Target, an ASCH domain-containing protein from Parachlamydia acanthamoebae: MLDINVEDQFFKLIKQGKKTVEGRLAKSKFLNLAPGDCLRINNQLIVFVQRVDCYPFFRDMLFHEGLKNVLPGCASLDEGENIYYRFYSREDEKKFGVIAVKLKLE

Starting nanobody (VHH), numbered sequentially along the chain: QVQLVETGGGLVQAGGSLRLSCATSGFTFSINDMGWYRQAPGKERELVASIKADGRAIYADSVKGRFTISRDNAKNTISLEMNSLKPDDTAVYYCNIIARRLRAFDNWGQGTQVTVSS

A model of the two together, with the target as the first chain:
């Protein structure tokens, strides 16, 4: 079981089933995620990995996964991209790429 | 060993049409999602259309209703039909895979130039 922390605003959206995709840099503990694996979010919620997809950039992930599935309430790809760059550098994005984890609440 | 070859670009007047083609090899095409990107001078490469393995297409707002992405699993190709072209569509167009574990795979073709004159 992999433990992750998610900011409260996005954690709430995961619990509501509105945010179904979690995006991260494709490095470290995320490289070994597979369908059927368990995540424990904020020491509170256990979710299952439904699928895992890699992208070169966060913007590509937001586009192909759907902005509403990754960042519900976000108005544009530009805004969504800027949200990710508050947490991650463009240099790290180019170095590692991006992993999208489709979450299943059951 | 993955190869992506883009063709079909050219010079066209605003309002015109072009059809781009992407020939692929070196991977299992039929199970991979594919995308068309474009890059204008001085700008970052951007995804403008993608198509899932099952044929569902997704478009950027700037091209929705004008561009159509399609795939041919028998020929291992994707295409981009571009109608009502605007000068802002001027760019080099690239195709690529959007698939699992692509971190170890990051190949780009040479692209095909699309130039839309006023």
């Amino acid at each position: 079981m992999l433990d992750i922390n998610v900011e409260d605003q996005f954690f709430k959206l995961i619990k509501q089933g509105k945010k179904t995709v979690e995006g991260r840099l494709a490095k470290s503990k995320f490289l070994n995620l597979a369908p059927g694996d368990c995540l424990r979010i904020n020491n509170q919620l256990i979710v299952f990995v439904q699928r895992v997809d890699c992208y070169p950039f966060f913007r590509d992930m937001l586009f192909h996964e759907g902005l509403k599935n990754v960042l519900p309430g976000c108005a544009s790809l530009d805004e969504g991209e800027n949200i990710y760059y508050r947490f991650y550098s463009r240099e790290d994005e180019k170095k590692f790429g991006v992993i999208a984890v489709k979450l299943k609440l059951e | 060993q993955v190869q992506l070859v883009e063709t079909g670009g050219g010079l066209v007047q605003a309002g015109g049409s072009l059809r781009l083609s992407c020939a692929t090899s070196g991977f299992t095409f039929s199970i991979n999602d594919m995308g068309w990107y474009r890059q204008a001078p001085g700008k970052e490469r951007e995804l403008v259309a993608s198509i899932k393995a099952d044929g569902r297409a997704i478009y950027a707002d700037s091209v929705k209703g004008r561009f159509t992405i399609s795939r041919d699993n028998a020929k291992n190709t994707i295409s981009l039909e571009m109608n009502s072209l605007k000068p802002d569509d001027t760019a080099v167009y690239y195709c690529n895979i959007i698939a699992r574990r692509l971190r170890a795979f990051d190949n780009w073709g040479q692209g095909t130039q699309v130039t839309v004159s006023s």

All structures and binding effects described here were predicted by computation, and none is an experimental result.

## Round 1: I98S/R103I

In the binder's CDR3, I98 rested against target Y55 and H64, while R103 had no lasting contact. Replacing both was computed to be strongly unfavorable. The variant could not be placed reliably on the target. A small, polar serine probably covered the two rings poorly, though R103I may have contributed.

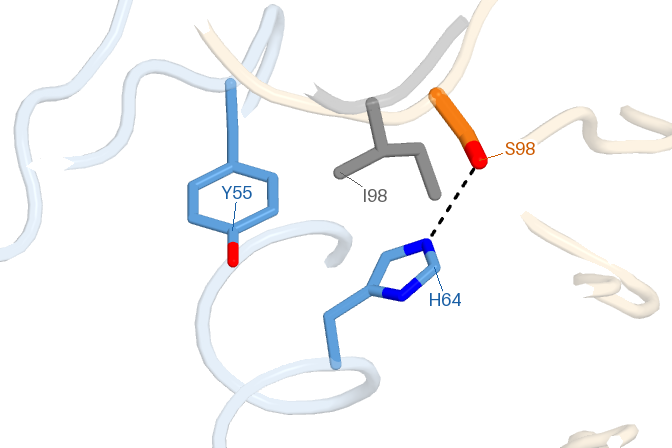
I98S beside target Y55 and H64, with the old side chain gray, the new one orange and target residues blue. Throughout, dashed lines are the polar contacts of just the one model drawn; the text counts only contacts that most of the models share.

## Round 2: Y59F/R103G

Binder Y59, in CDR2, only grazed target F63, and R103 had no steady partner. The computed effect was neutral, so the parent stayed. F59 still grazed F63, and G103 formed no stable contact. Apparently neither the tyrosine hydroxyl nor the arginine side chain mattered much here, which points toward I98S as the problem in round 1.

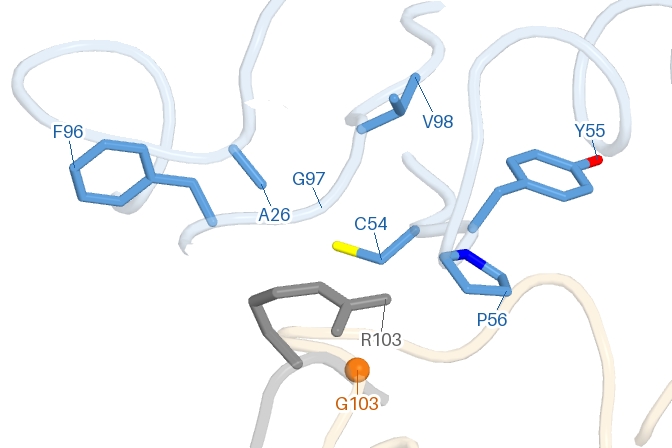
R103G with nearby target residues including A26, C54, Y55 and F96.

## Round 3: S50N/R103S

Binder S50, in CDR2, lay against target H64 and hydrogen-bonded to it, whereas R103 was unengaged. This pair was computed to be highly unfavorable, and no dependable binding mode emerged. Since position 103 had tolerated glycine, S50N was the likelier cause. Asparagine can hydrogen-bond too, but its greater reach may fit poorly here.

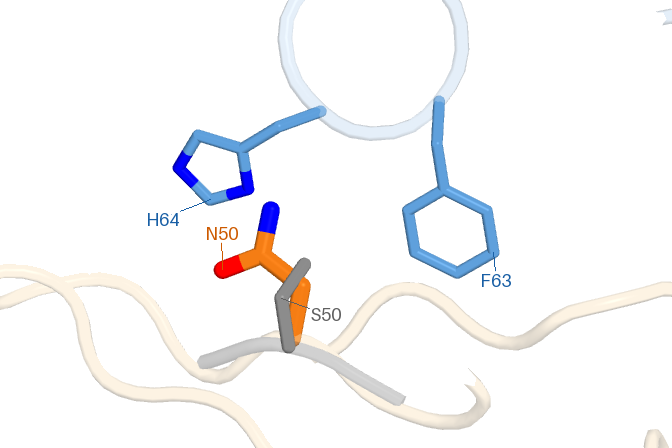
S50N laid onto the parent's pose, beside target F63 and H64.

## Round 4: I58F/R103Y

Binder I58, in CDR2, touched both F63 and H64 on a target helix, and R103 had no regular contact. The two aromatic replacements were computed to be very unfavorable. The complex became too uncertain to read. A rigid phenyl ring may not fit where the branched isoleucine sat, although the tyrosine's role was not tested separately.

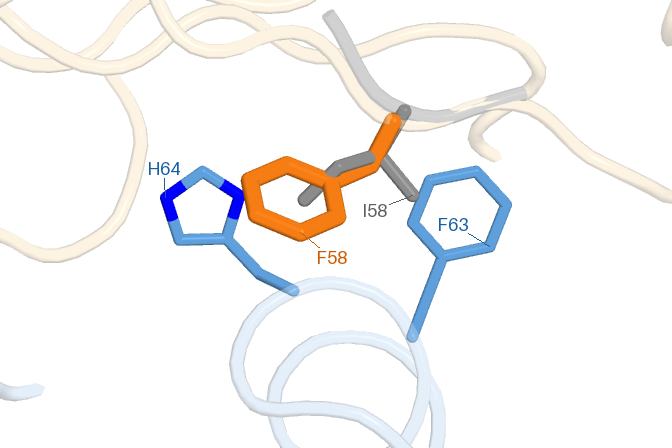
I58F next to target F63 and H64.

## Round 5: D33N/I98W

Binder D33, in CDR1, touched and hydrogen-bonded to target H64, while I98 contacted H64 and Y55. The computed result was unfavorable, with no trustworthy placement of the binder. Removing the aspartate's charge could have weakened the bond to histidine, and tryptophan could have crowded the same ring.

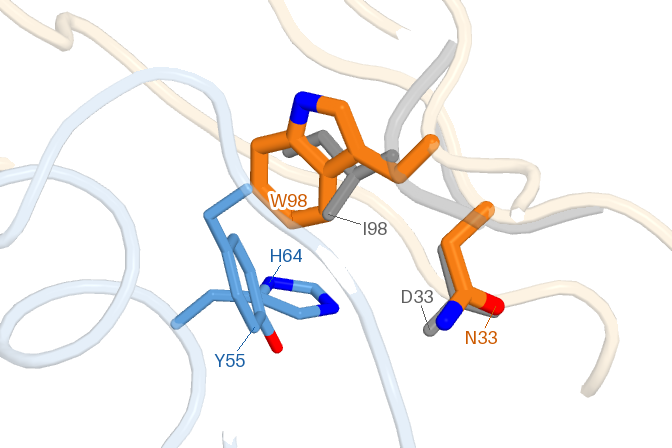
D33N/I98W laid onto the parent's pose, near target Y55 and H64.

## Round 6: D33Y/I58L/A99W/R100Y

Binder D33 hydrogen-bonded to target H64, and I58 touched F63 and H64. In CDR3, A99 brushed target C54, and R100 brushed the strand from V52 to C54. Together the replacements were computed to be severely unfavorable. The binder's position was left unresolved. Three large aromatics may have overfilled the interface, but no single one can be blamed.

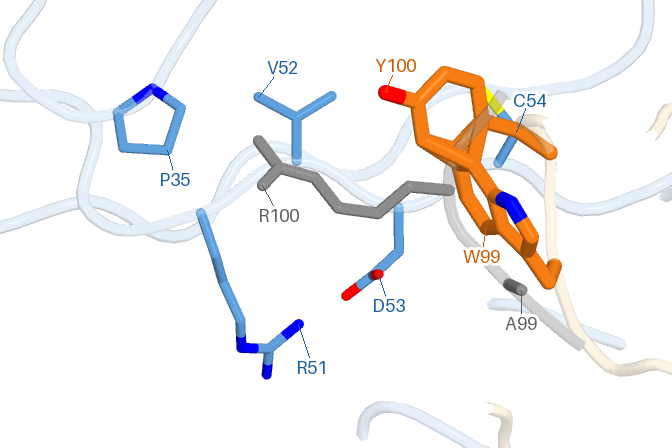
A99W/R100Y laid onto the parent's pose, near target V52, D53 and C54.

## Round 7: S50D/I98L

Both original residues met target H64, binder S50 through a hydrogen bond and I98 through packing that extended to Y55. The change was computed to be strongly unfavorable, and it yielded no reliable complex. Aspartate adds bulk and charge, while leucine moves the branch point farther from the backbone. Either could have disturbed a close fit around the histidine.

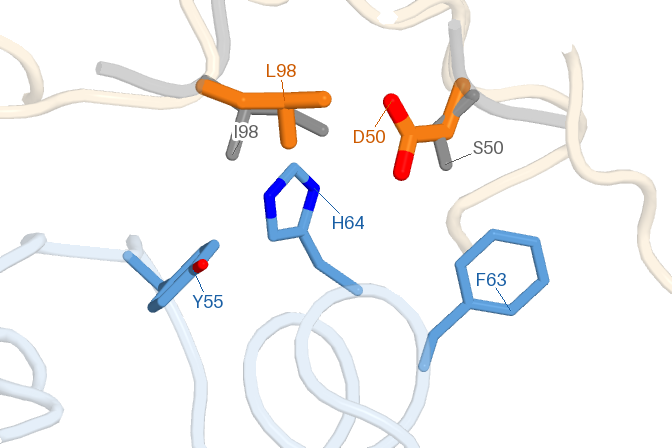
S50D/I98L with target Y55, F63 and H64.

## Round 8: Y59I/I98V

Binder Y59 lay at the fringe of target F63, and I98 sat against Y55 and H64. This combination was computed to be favorable and became the parent. I59 remained marginal, and V98 kept both ring contacts. Valine preserves isoleucine's beta branch with one carbon fewer, which may suit a tight space. Still, the contacts did not explain the gain or show which replacement supplied it.

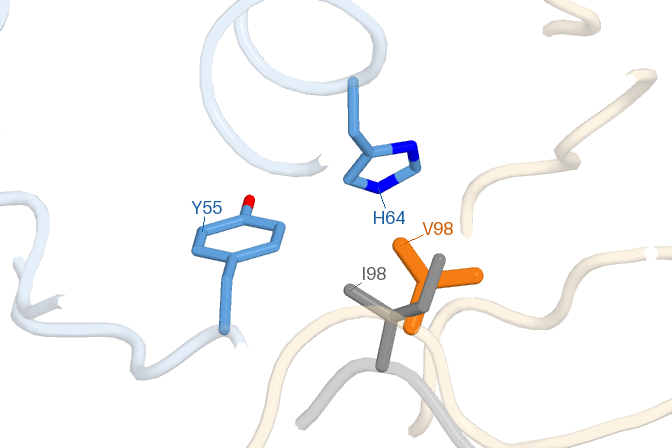
I98V beside target Y55 and H64.

## Round 9: R101K/L102F

In CDR3, binder R101 had no steady partner, and L102 just reached target C54. The computed effect was favorable, and both replacements were carried forward. K101 formed a salt bridge with target D53 and a hydrogen bond to the V52 backbone. F102 still only skimmed C54, while binder R103 gained contact with target A26. Lysine's compact charged tip plausibly suited the acidic strand, though L102F may have helped by reshaping the loop.

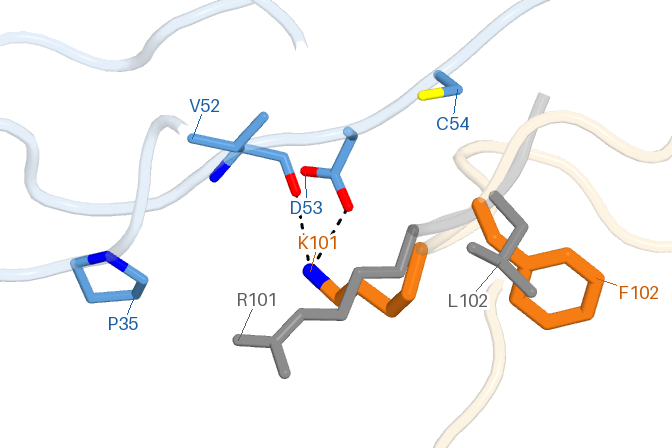
R101K/L102F near target P35, V52, D53 and C54.

## Round 10: S50N/K52Y

Binder S50 hydrogen-bonded to target H64, which its CDR2 neighbor K52 touched only lightly. Changing both was computed to be highly unfavorable. Y52 lay against H64 and hydrogen-bonded to its backbone, and N50 touched F63 and H64. However, the hydrogen bond from position 50 disappeared, as did the contact between binder framework residue L47 and target D60. The new contacts apparently could not make up for those losses.

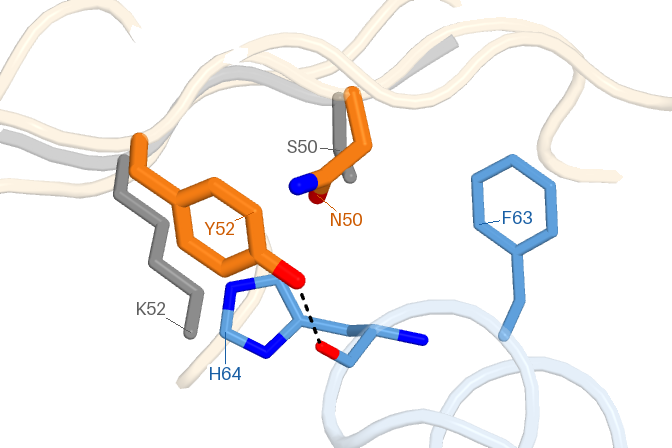
S50N/K52Y beside target F63 and H64.

## Round 11: I59V/A104G

Binder I59 made glancing contact with target F63, and A104 in CDR3 had no consistent contact. The pair was computed to make essentially no difference and was not kept. V59 and G104 were just as peripheral. Binder A60 lost contact with target F63, and binder R103 with target C54, suggesting that those contacts contributed little.

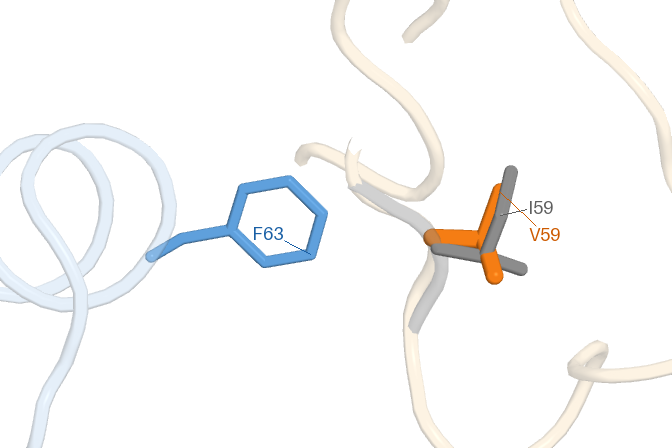
I59V next to target F63.

## Round 12: S50E/I59N/A99N/F105Y

In the parent, S50 hydrogen-bonded to target H64 and I59 grazed F63. Binder A99 sat against target D53 and Y55, and F105, in CDR3, covered C54, Y55 and P56. The set was computed to be very unfavorable. No credible binding mode remained. A long, charged glutamate at position 50 was one suspect, and extra polar groups against the strand were another.

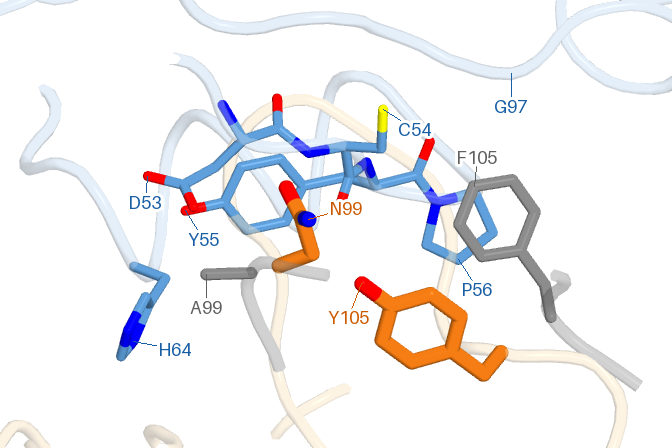
A99N/F105Y laid onto the parent's pose, near target D53, C54, Y55 and P56.

## Round 13: I31R/N32T/R100H/A104G

Binder I31 and N32, in CDR1, had no stable target contacts, nor did A104. R100 made a backbone-to-backbone hydrogen bond with target C54. These replacements were computed to be favorable, giving a new parent. H100 kept that bond and also settled against C54, while R31, T32 and G104 stayed unengaged. Binder R103 lost its C54 contact and a hydrogen bond to the target F96 backbone. The histidine's added packing may explain the gain, but indirect CDR1 effects remain possible.

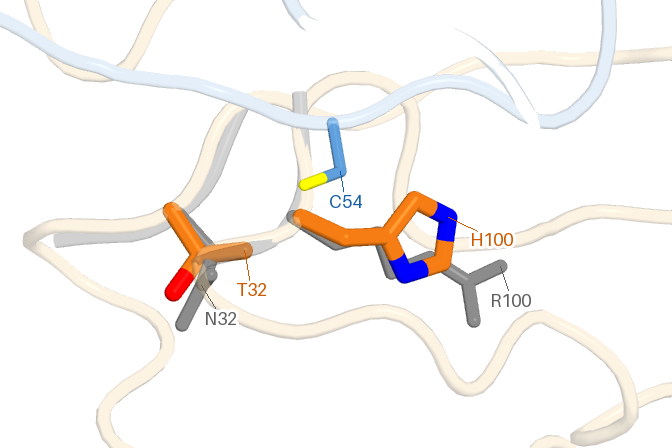
N32T/R100H with target C54.

## Round 14: S50Y/K101F

Binder S50 supplied a hydrogen bond to target H64, and K101 a salt bridge to D53. Putting aromatics at both positions was computed to be strongly unfavorable. The binder no longer had a well-defined position. Phenylalanine cannot pair with the aspartate's charge, and tyrosine was probably too large for the serine's place.

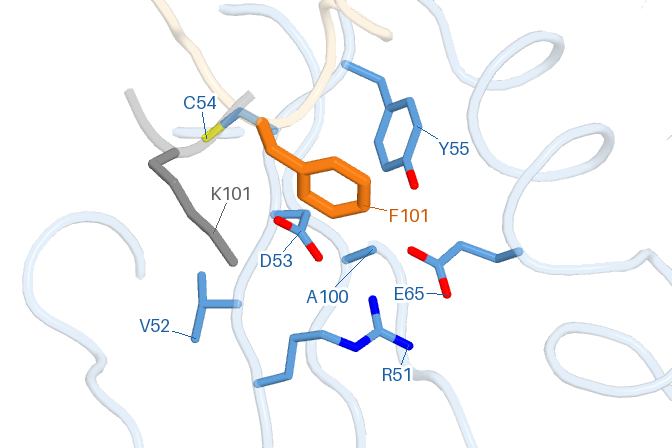
K101F laid onto the parent's pose, near target V52, D53, C54 and Y55.

## Round 15: S50D/F105R

Binder S50 was hydrogen-bonded to target H64, while F105 spanned C54, Y55, P56 and G97. The computed outcome was highly unfavorable. D50 retained a hydrogen bond to H64 and also touched F63, but R105 found no steady partner. Binder R103 gained a hydrogen bond to the target A26 backbone and contact with F96. Losing the phenyl ring's broad packing was a likely cause, although aspartate may have carried its own cost despite the bond.

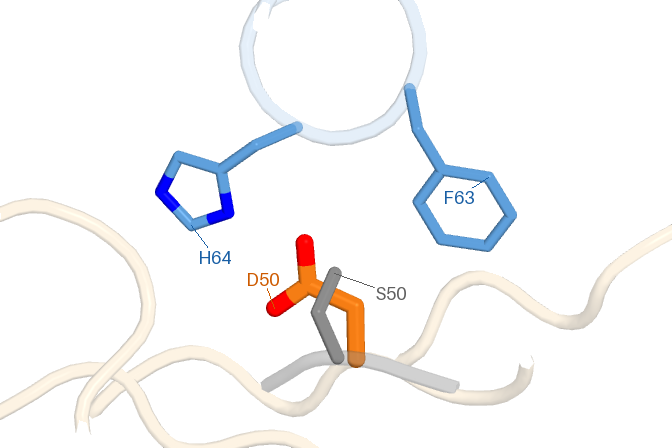
S50D beside target F63 and H64.

## Round 16: D33L/K101W

Binder D33 hydrogen-bonded to target H64, and K101 paired with D53. Exchanging these charged residues for hydrophobic ones was computed to be severely unfavorable. The modelled complex was unreliable. Neither new side chain could reproduce the original interaction, so two polar anchors were probably lost at once.

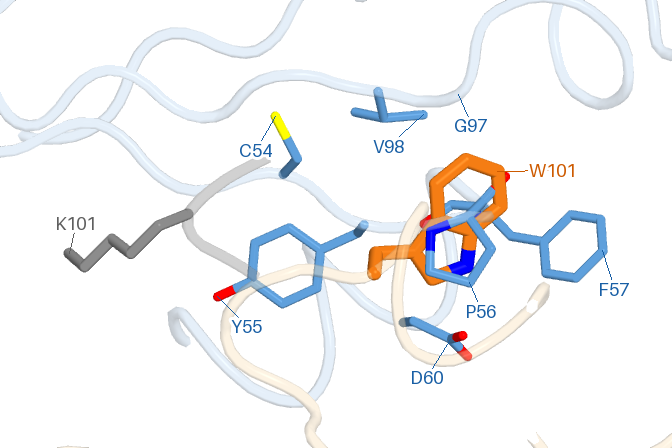
K101W laid onto the parent's pose, near target Y55, P56, F57 and D60.

## Round 17: D33G/S50I

Binder D33 and S50 both touched target H64 and hydrogen-bonded to it. Their joint replacement was computed to be very unfavorable, leaving the binding mode uncertain. Neither glycine nor isoleucine offers a side-chain hydrogen bond, so the histidine presumably lost both polar partners.

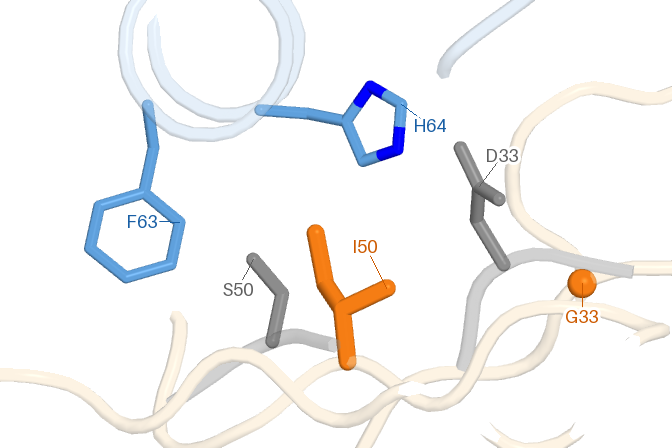
D33G/S50I near target F63 and H64.

## Round 18: I58L/A99S/H100G/F105P

Binder I58 contacted target F63, and A99 contacted D53 and Y55. H100 lay against target C54 with a backbone hydrogen bond, and F105 covered C54 through P56 plus G97. The combination was computed to be strongly unfavorable.

L58 reached both F63 and H64, and S99 kept alanine's contacts. G100 retained only the backbone bond, and P105 touched only P56. Binder K101 lost its salt bridge, and R103 traded its contact with target A26 for a hydrogen bond to the K95 backbone. Stripping side chains from CDR3 probably loosened its hold on the strand.

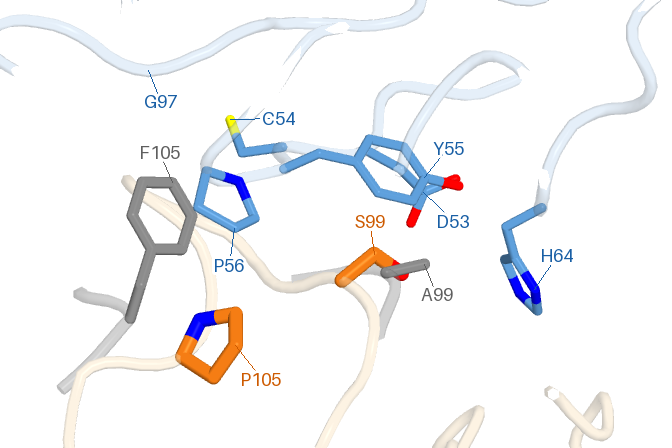
A99S/F105P near target D53, C54, Y55, P56 and G97.

## Round 19: V98W/K101F

Binder V98 nestled against target Y55 and H64, and K101 formed the salt bridge to D53. The computed effect was highly unfavorable. No convincing placement was found. Tryptophan probably crowded a site suited to valine or isoleucine, while phenylalanine removed the charge pairing.

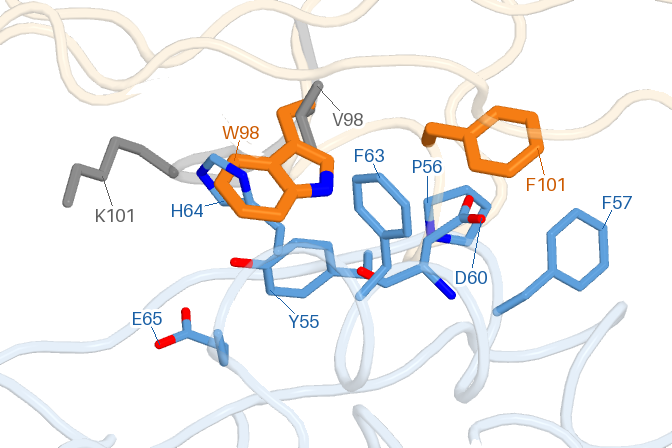
V98W/K101F laid onto the parent's pose, near target Y55, D60, F63 and H64.

## The best design and what the target wants

The best design came from round 13 and carried I31R/N32T/Y59I/I98V/R100H/R101K/L102F/A104G. It was computed to be far more favorable than the start, with a confidently predicted interface.

Its sequence: QVQLVETGGGLVQAGGSLRLSCATSGFTFSRTDMGWYRQAPGKERELVASIKADGRAIIADSVKGRFTISRDNAKNTISLEMNSLKPDDTAVYYCNIVAHKFRGFDNWGQGTQVTVSS

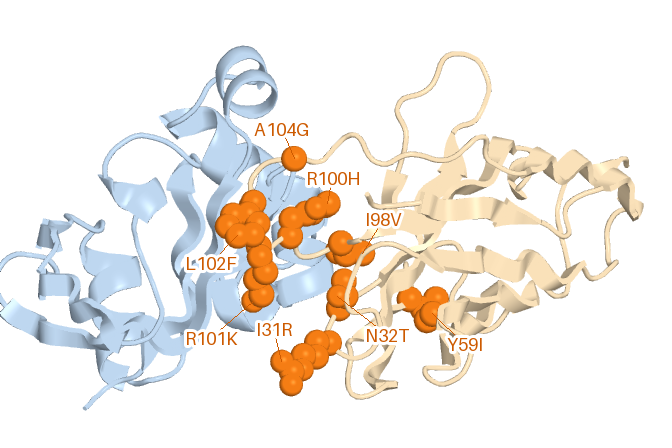
The whole final complex, with the target pale blue, the binder pale orange and side chains that differ from the start as orange spheres.

On the target helix, the predictions favor surrounding H64 with compact side chains: binder D33 and S50 for hydrogen bonds, and a beta-branched hydrophobic residue at 98, valine in the best design, that also meets target Y55. Binder K52 adds contact with H64, while L47, I58 and A60 cover target F63, with L47 also reaching D60.

Along the target strand, they favor a small binder A99 against D53 and Y55, H100 for packing and a backbone bond at C54, and K101 for the salt bridge to D53. Binder F105 provides an aromatic surface across target C54, Y55, P56 and G97. Binder R103 touches target A26 and L31, but its contacts shifted readily, and positions 59 and 104 tolerated modest changes.

The predictions argue against enlarging binder S50, replacing D33, adding aromatic bulk at 58, 98 or 99, removing the charge at 101, or giving up the ring at 105. Every variant that altered position 33 or 50 fared worse. Because replacements always came in groups, these preferences are inferred from recurring patterns rather than isolated effects.